Mutating an antibody Fv against zebrafish fatty acid binding protein 1-B.1

The starting design is an antibody Fv that sits against a helical region of zebrafish fatty acid binding protein 1-B.1, with its light-chain CDR1 reaching between the helices and nearby loops. All structures here are computed, and each effect on binding reflects a prediction model's assessment of the interface rather than a measurement.

Target: MSFTGKYQLESQEGFVEFMKAVGLPDDMIEKGKDIKSVSEIEENGNQFKVTVTTGSKVLTNSFTIGQEADIETLTGERVKTIVNREGNKLKVVLNRITSITELVDANTLVNTLTLGGLVYKRISKRVA

Starting design: VH: QVQLVQSGAEVKKPGSSVKVSCKASGYTSDKTYIHWVRQAPGQGLEWMGEIRPKKGTTDYNQRFKGRVTITADESTSTAYMELSSLRSEDTAVYYCARHDLDDDTPLPIWGQGTLVTVSS VL: DIVMTQTPLSLSVTPGQPASISCRSSQSLTFLFGPTLLHWYLQKPGQSPQLLIYEVDNRYSGVPDRFSGSGSGTDFTLKISRVEAEDVGVYYCMQGLFTPRTFGQGTKLEIK

The predicted pose of the binder on its target:
Amino acid sequence: MSFTGKYQLESQEGFVEFMKAVGLPDDMIEKGKDIKSVSEIEENGNQFKVTVTTGSKVLTNSFTIGQEADIETLTGERVKTIVNREGNKLKVVLNRITSITELVDANTLVNTLTLGGLVYKRISKRVA
Amino acid sequence: QVQLVQSGAEVKKPGSSVKVSCKASGYTSDKTYIHWVRQAPGQGLEWMGEIRPKKGTTDYNQRFKGRVTITADESTSTAYMELSSLRSEDTAVYYCARHDLDDDTPLPIWGQGTLVTVSS
Amino acid sequence: DIVMTQTPLSLSVTPGQPASISCRSSQSLTFLFGPTLLHWYLQKPGQSPQLLIYEVDNRYSGVPDRFSGSGSGTDFTLKISRVEAEDVGVYYCMQGLFTPRTFGQGTKLEIK
């Protein structure tokens, strides 16, 4: 399956506990609970461009599978890392956080973040 | 305009406790926060902690190692900061400050400050 | 804890001249691909702190337009295009993204 498409965030699991462990205060966690974002993925061979829009803010990451890239994280940190592909899964390690992005079916994108024993899951649906 | 009015200056002995009050115009939402920030003479600002009065949720600066307790009384719209086991280095002006999450501005409203002097 | 480092710590400015204050954070202050939670406060002599700039570059209500903020990542700047006598005081940057909330050391601005 191709990752190319536009995906709207539908639900989040484990957000509060995960963000407490990251060190966010209660007011920031409250703001983030119902956050909505749109992810646009462009896949061309091993080259990817992922654009995440949250309100008026836009974050773009570009990378080639298996090659080192500078990836900007949820908190705005830039990490030099390698994104690997295993079928319908993209896997990347961002310091202490492991991120797995999977097309679980043609219309459902799941991003799973793990930090120690904590799991934060984002579920998005294809809208175009 | 919302105001924060704090209790008056205090002189304390080492080893004692102080409790400073901060009276606010009502707690009108689930997302109101009251913060405590102190300033030693000639020094900068140091965040001590915060409370979300409607839920009683608190967060503390670990530098105080459980010496600080922040509480709120919704019936009187008053928050309190208690600092125990006082030392001379706790001599400072103690400020309360408020923000409401529904208003995107961070800590726009501050109390007048309360001088606490810990005399040797 | 997030360390906020201000430079300079003291600034003496002739009235009408510009002033610039730098603030560096020990890590990024950007929230979930959104705003950057870096704020500026002014404490005039004998007064409580007052909010000047929030989220890097938004002037708080009533703040003159001679004040502006800029920056990204970990490097931020407060500028006063033309310093006036009423601008005397200590300027603090503050991060609101991580517990504990932390302030810079302060920059004392004086006239002459």
């Amino acid at each position: 399956m191709s990752f190319t498409g536009k995906y709207q965030l539908e639900s989040q699991e484990g957000f509060v506990e995960f963000m407490k462990a990251v060190g966010l205060p209660d007011d920031m966690i409250e703001k983030g609970k119902d956050i909505k974002s749109v992810s646009e993925i462009e896949e061309n061979g091993n080259q990817f461009k992922v654009t995440v829009t949250t309100g008026s803010k836009v974050l773009t990451n570009s990378f080639t599978i298996g090659q080192e890239a500078d990836i900007e994280t949820l908190t705005g940190e830039r990490v030099k890392t390698i994104v690997n592909r295993e079928g319908n899964k993209l896997k990347v390690v961002l310091n202490r956080i492991t991120s797995i992005t999977e097309l679980v079916d043609a219309n459902t994108l799941v991003n799973t973040l793990t930090l120690g024993g904590l799991v934060y899951k984002r579920i998005s649906k294809r809208v175009a | 305009q919302v105001q924060l009015v704090q209790s008056g200056a205090e002189v304390k002995k080492p080893g004692s406790s102080v409790k400073v009050s901060c009276k606010a115009s009502g707690y009108t939402s689930d997302k109101t926060y009251i913060h405590w920030v102190r300033q030693a003479p000639g020094q900068g600002l140091e965040w001590m902690g915060e409370i979300r009065p409607k839920k009683g949720t608190t967060d503390y600066n670990q530098r105080f190692k459980g010496r600080v307790t922040i509480t709120a009384d919704e019936s009187t719209s008053t928050a309190y900061m208690e600092l125990s086991s006082l030392r001379s280095e706790d001599t400072a002006v103690y400020y309360c400050a408020r923000h409401d999450l529904d208003d995107d501005t961070p800590l726009p409203i501050w109390g007048q400050g309360t001088l606490v002097t810990v005399s040797s | 804890d997030i360390v906020m480092t201000q430079t300079p710590l003291s600034l003496s400015v002739t009235p009408g001249q510009p002033a610039s204050i730098s603030c560096r954070s020990s890590q990024s202050l950007t929230f979930l691909f959104g705003p950057t939670l870096l704020h500026w406060y002014l404490q005039k002599p004998g007064q409580s702190p007052q909010l000047l700039i929030y989220e890097v570059d938004n002037r708080y209500s009533g703040v003159p337009d001679r004040f502006s903020g800029s920056g990204s990542g970990t490097d931020f700047t407060l500028k006063i295009s033309r310093v006036e006598a009423e601008d005397v005081g200590v300027y603090y940057c503050m991060q609101g993204l991580f517990t504990p909330r932390t302030f810079g050391q302060g920059t004392k601005l004086e006239i002459k």

Numbering runs sequentially along each chain. Binder residues are marked heavy or light; all others belong to the target.

Light Phe31, light Leu32 and light Phe33 lie against hydrophobic residues including Phe15, Leu24 and Leu74. Heavy Tyr33, heavy Arg52, heavy His99 and light Arg101 meet an acidic patch formed by Asp26, Asp27 and Glu30. This design is the current lead at the outset.

1. Q: Light Leu32 rests against Phe15, Ile35 and Leu74, and light Gly34 grazes Lys57. What happens with light Leu32 to Phe and light Gly34 to Val? A: The mutant scores about level with the current lead, which stays. The phenylalanine keeps Leu74 but trades Phe15 and Ile35 for Leu59, while the valine reaches Met28. Gains and losses may cancel.

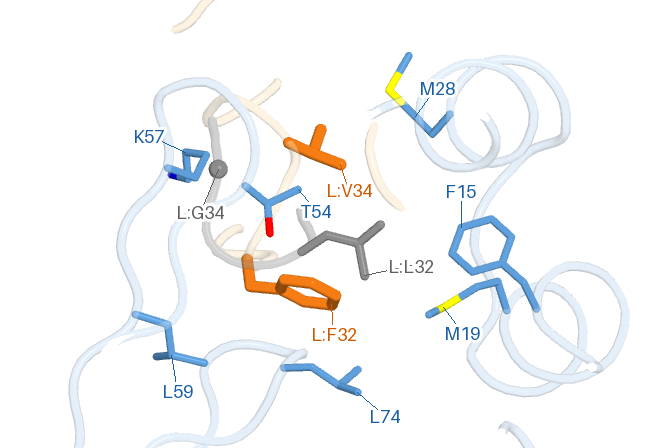
Light Leu32 to Phe and light Gly34 to Val, with old side chains gray, new ones orange, and target residues including Phe15, Met28 and Leu74 blue. Only one of the repeated predictions is pictured each time, with dashes for its possible hydrogen bonds; the text goes by what most predictions agree on, which may be fewer bonds.

2. Q: Light Gly96 has only glancing contact with Pro25 and Met28. How does light Gly96 to Ser fare? A: It is computed to be roughly neutral and is not kept. Serine stays just as peripheral, suggesting room for a small side chain but little for it to do.

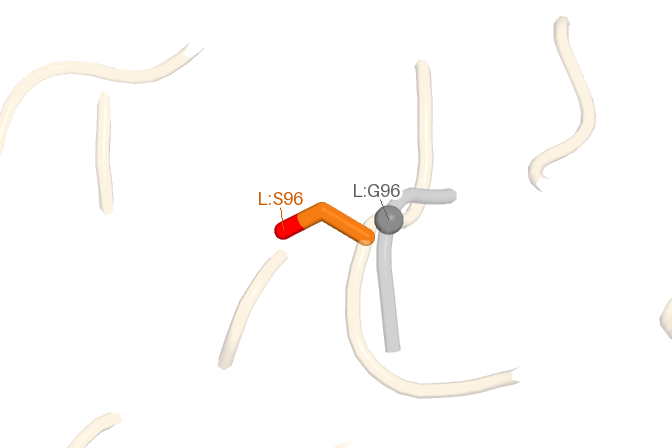
Light Gly96 to Ser, with no target residue close enough to draw.

3. Q: Heavy Arg52 forms salt bridges with Asp26 and Glu30, and light Leu32 contacts Phe15, Ile35 and Leu74. What follows from heavy Arg52 to Lys and light Leu32 to Ile, plus the peripheral heavy Lys31 to His and light Gly96 to Tyr? A: The mutant underperforms in silico and is dropped. Lysine bridges only to Glu30, and heavy His99 loses its hydrogen bond to Asp27. Reduced pairing with the acidic patch may outweigh the isoleucine's new contacts with Met19 and Leu24.

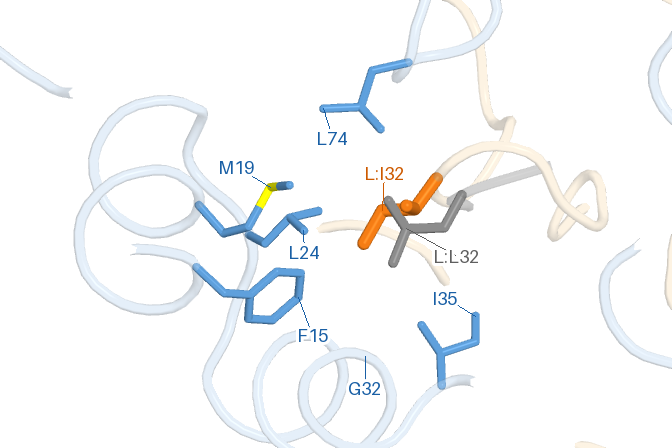
Light Leu32 to Ile among target Phe15, Met19, Leu24, Ile35 and Leu74.

4. Q: Heavy Thr57 has no consistent target contact, while light Leu32 sits among Phe15, Ile35 and Leu74. What about heavy Thr57 to Ile with light Leu32 to Phe? A: This pair scores below the current lead. Isoleucine meets Asp26, the new phenylalanine touches only Leu74, and light Phe33 leaves Leu59, Thr73 and Leu74. Either rearranged packing or a nonpolar group beside a carboxylate could be responsible.

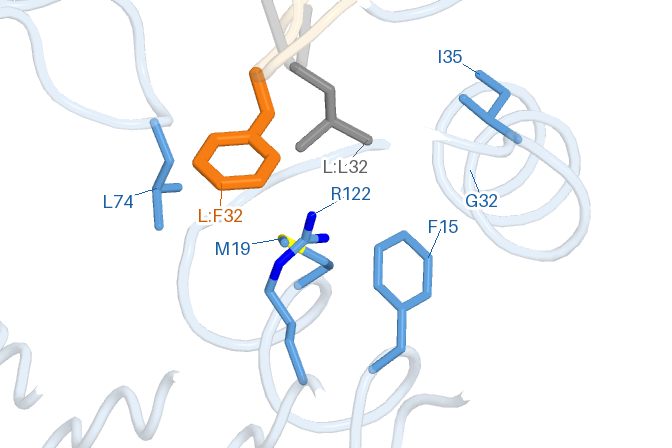
Light Leu32 to Phe with target Phe15, Met19, Ile35 and Leu74.

5. Q: Heavy Tyr33 hydrogen-bonds to Asp26 and leans on Asp27. Heavy Asp59 grazes Pro25, light Thr30 the Leu74–Gly76 stretch, and light Gly34 Lys57. How do heavy Tyr33 to Asn, heavy Asp59 to Val, light Thr30 to Leu and light Gly34 to Asp fare together? A: They are computed to be strongly unfavorable. No reliable pose emerges, so contacts cannot explain the result. Losing the tyrosine is one plausible cause.

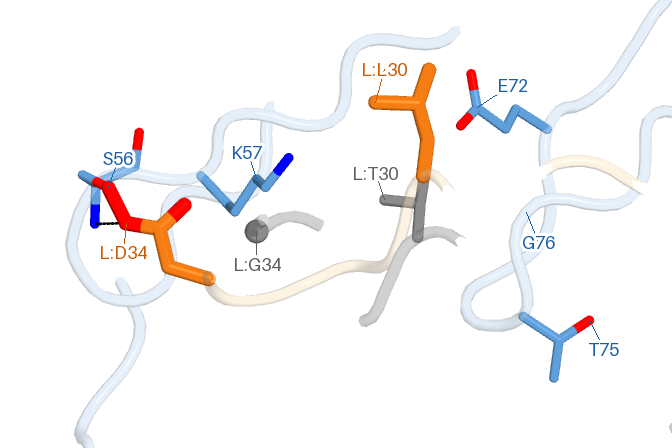
Light Gly34 to Asp and light Thr30 to Leu with target Ser56, Lys57, Glu72 and Gly76.

6. Q: Light Phe33 contacts Val52, Leu59, Thr73 and Leu74. What comes of light Phe33 to Ile together with light Thr30 to Leu, light Gly34 to Glu and light Gly96 to Tyr, three positions that hardly reach the target? A: The set is predicted to destabilize the complex. The pose shifts, with isoleucine moving to Met28 and Lys31 and giving up the position's backbone hydrogen bond to Leu74. The glutamate's new bonds to Ser56 and Lys57 apparently fail to compensate.

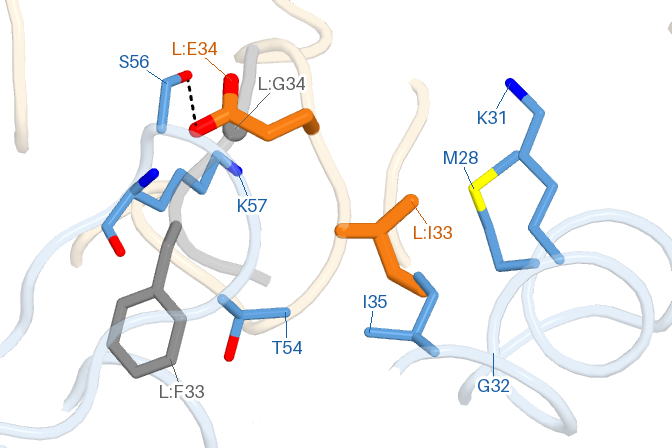
Light Phe33 to Ile and light Gly34 to Glu near target Met28, Lys31, Ser56 and Lys57, with the old binder overlaid on the new pose.

7. Q: Light Leu32 touches Phe15, Ile35 and Leu74, light Gly34 and light Pro35 skim Lys57, and light Thr99 shares a backbone hydrogen bond with Gly23. What happens with light Leu32 to Phe, light Gly34 to Val, light Pro35 to Asp and light Thr99 to Val? A: The mutant scores slightly above the current lead and replaces it. Light Phe32 meets Met19 and Leu74, light Val34 meets Met28, and light Val99 adds Pro25 while keeping its backbone bond. Extra hydrophobic contact may help. Comparison with mutant 1 suggests that at least one of the last two mutations contributes.

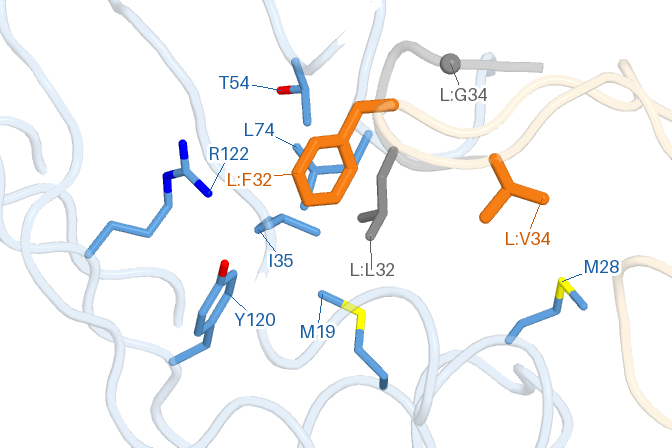
Light Leu32 to Phe and light Gly34 to Val with target Met19, Met28, Ile35 and Leu74.

8. Q: Light Thr30 brushes Glu72 and the Leu74–Gly76 stretch. What does light Thr30 to Glu do? A: It outperforms the current lead in silico and is carried forward. Glutamate forms a salt bridge with Lys57, which probably explains the gain: a nearly idle position now has a partner of opposite charge.

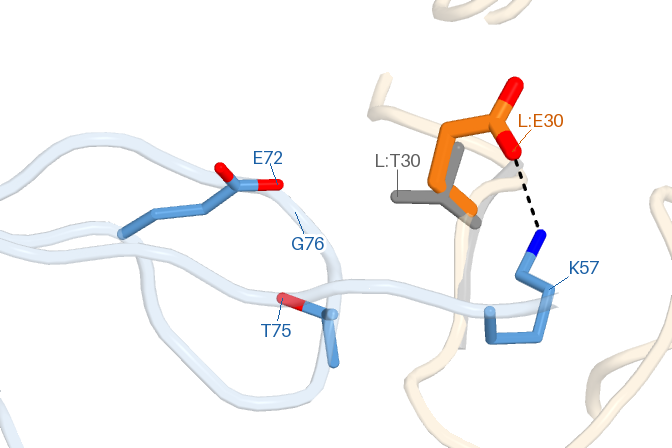
Light Thr30 to Glu with target Lys57, Glu72, Thr75 and Gly76.

9. Q: Heavy Thr28 makes no lasting contact with the target. How does heavy Thr28 to Ile fare? A: Predicted binding is essentially unchanged, and the current lead stays. Isoleucine finds no partner either, so the position seems too remote to matter much.

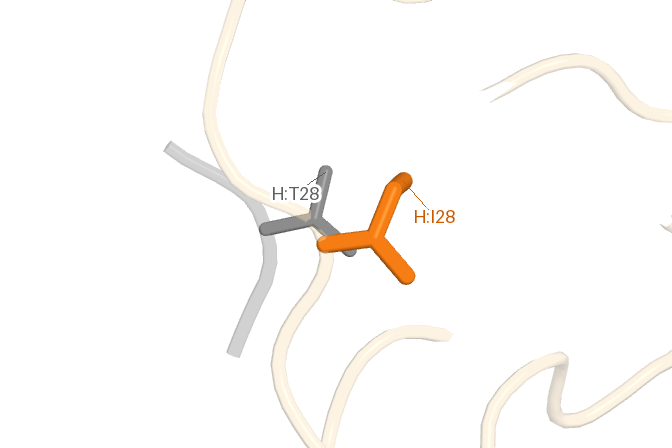
Heavy Thr28 to Ile, with no target residue near enough to show.

10. Q: Heavy Pro106 has no regular target partner, while light Phe98 lies against Gly23, Leu24 and Thr75. What follows from heavy Pro106 to Phe and light Phe98 to Tyr? A: The pair is predicted to stabilize the complex, and this mutant becomes the current lead. The new phenylalanine only grazes Asp27, and tyrosine retains Gly23 and Leu24. Elsewhere, heavy Asp59 settles against Pro25 and light Asp35 hydrogen-bonds to Ser56. The mutated residues' own contacts explain little, so the benefit may be indirect, and neither can be credited alone.

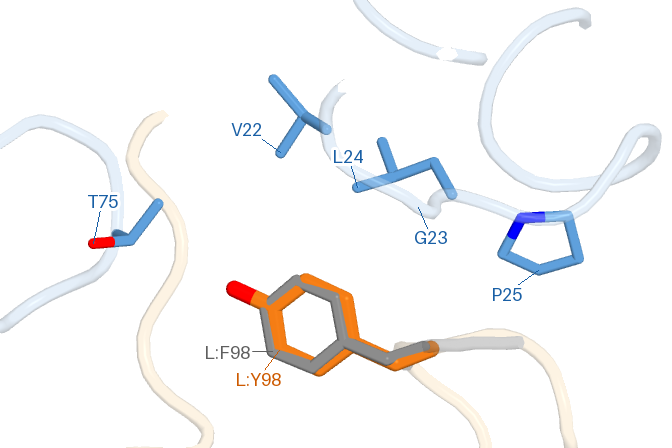
Light Phe98 to Tyr beside target Gly23, Leu24, Pro25 and Thr75.

11. Q: Heavy His99 hydrogen-bonds to Asp27, and light Val99 contacts Gly23 and Pro25. What about heavy His99 to Gln with light Val99 to Leu? A: The combination is computed to be unfavorable. Glutamine still bonds to Asp27 and leucine adds Leu24, so their contacts offer no clear cause. Elsewhere, heavy Asp59 approaches the like-charged Asp27 and light Thr36 loses a hydrogen bond to Lys57, which may contribute.

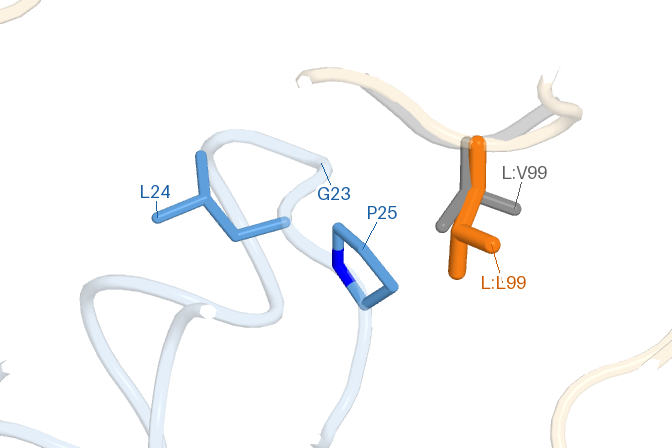
Light Val99 to Leu beside target Gly23, Leu24 and Pro25.

12. Q: Light Glu30 pairs with Lys57. How does light Glu30 to Asp compare? A: It scores below the current lead, so glutamate stays. The salt bridge disappears, and aspartate sits near the negative Glu72. One methylene shorter, it probably cannot carry its charge as far as the lysine.

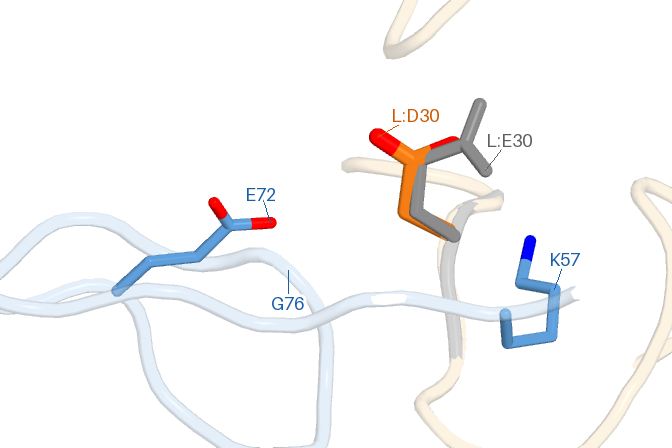
Light Glu30 to Asp with target Lys57, Glu72 and Gly76.

13. Q: Heavy Leu101 lies along target Asp27, Glu30 and Lys31. Light Glu30 pairs with Lys57, light Val34 touches Met28, and light Val99 touches Pro25. What comes of heavy Leu101 to Ile, light Glu30 to Thr, light Val34 to Gly and light Val99 to Ser? A: In silico, the mutant underperforms. Isoleucine and serine keep their predecessors' partners, but glycine gives up Met28 and threonine gives up the salt bridge. Given mutants 8 and 12, the missing bridge is the likeliest cause.

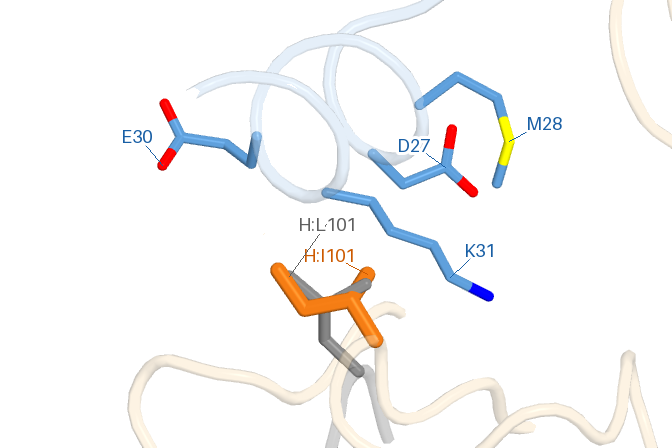
Heavy Leu101 to Ile with target Asp27, Met28, Glu30 and Lys31.

14. Q: Heavy Asp59 touches Pro25 and hydrogen-bonds to the Asp26 backbone, while heavy Leu101 covers Asp27, Glu30 and Lys31. What happens with heavy Asp59 to Leu and heavy Leu101 to Tyr? A: The mutant scores far below the current lead. The new leucine cannot make that hydrogen bond, the new tyrosine finds no stable contact, and heavy Tyr33 loses Asp26 and Asp27. Lost polarity, added bulk or both seem to disrupt the fit at the acidic patch.

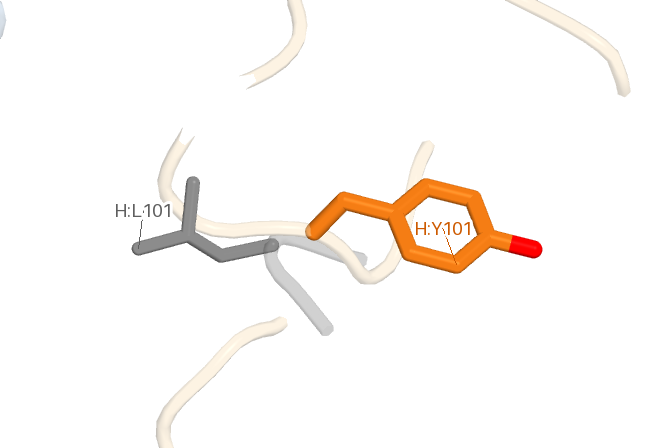
Heavy Leu101 to Tyr, with the old binder overlaid on the new pose and no target residue close enough to draw.

15. Q: Light Val99 rests on Pro25 and bonds to the Gly23 backbone. What does light Val99 to Leu do alone? A: Its computed effect is about neutral, and valine stays. Leucine keeps both contacts and adds Leu24 without evident benefit. This points to heavy His99 to Gln as the likely liability in mutant 11.

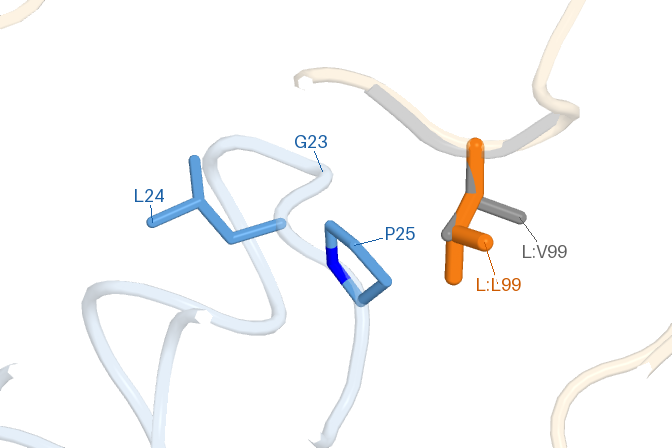
Light Val99 to Leu with target Gly23, Leu24 and Pro25.

16. Q: Light Val34 touches Met28, and light Asp35 hydrogen-bonds to Ser56. How do light Val34 to Gly and light Asp35 to Pro fare? A: The mutant scores on a par with the current lead, which is retained. Both contacts go, but the glycine backbone bonds to Lys57 and light Phe31 picks up Met28. The loop appears able to compensate.

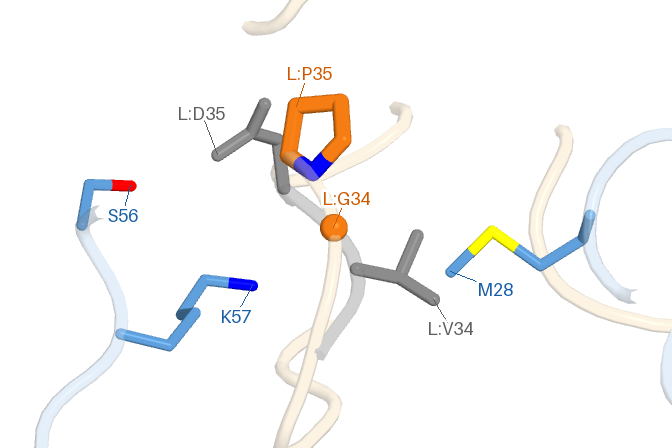
Light Val34 to Gly and light Asp35 to Pro with target Met28, Ser56 and Lys57.

The best design overall is mutant 10, which scores far above the start and has a confidently predicted interface. It carries light Thr30 to Glu, light Leu32 to Phe, light Gly34 to Val, light Pro35 to Asp, light Phe98 to Tyr, light Thr99 to Val and heavy Pro106 to Phe.

Final design: VH: QVQLVQSGAEVKKPGSSVKVSCKASGYTSDKTYIHWVRQAPGQGLEWMGEIRPKKGTTDYNQRFKGRVTITADESTSTAYMELSSLRSEDTAVYYCARHDLDDDTFLPIWGQGTLVTVSS VL: DIVMTQTPLSLSVTPGQPASISCRSSQSLEFFFVDTLLHWYLQKPGQSPQLLIYEVDNRYSGVPDRFSGSGSGTDFTLKISRVEAEDVGVYYCMQGLYVPRTFGQGTKLEIK

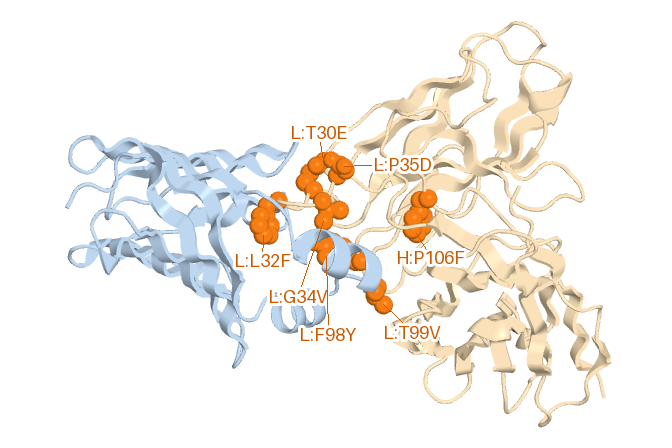
The whole final complex, with the target pale blue, the binder pale orange, and side chains that differ from the start as orange spheres.

Against this target, the predictions favor large hydrophobic side chains at light 31 to 33, covering Phe15, Met19, Leu24 and Leu74, with a backbone hydrogen bond to Leu74. The clearest single preference is glutamate at light 30, long enough to pair with Lys57. At the acidic patch, the favored arrangement keeps heavy Tyr33 and heavy His99 for hydrogen bonds, heavy Arg52 and light Arg101 for salt bridges, heavy Asp59 by the Asp26 backbone, and heavy Leu101 along the helix. Heavy Phe106 and light Tyr98 are favored as a pair. There is more freedom at light 99, where valine and leucine score alike, and at light 34 and 35, where Val-Asp and Gly-Pro do too.

The predictions argue against aspartate or threonine at light 30, and against combinations that displace the hydrophobic light-chain loop or replace the heavy-chain residues facing Asp26 and Asp27.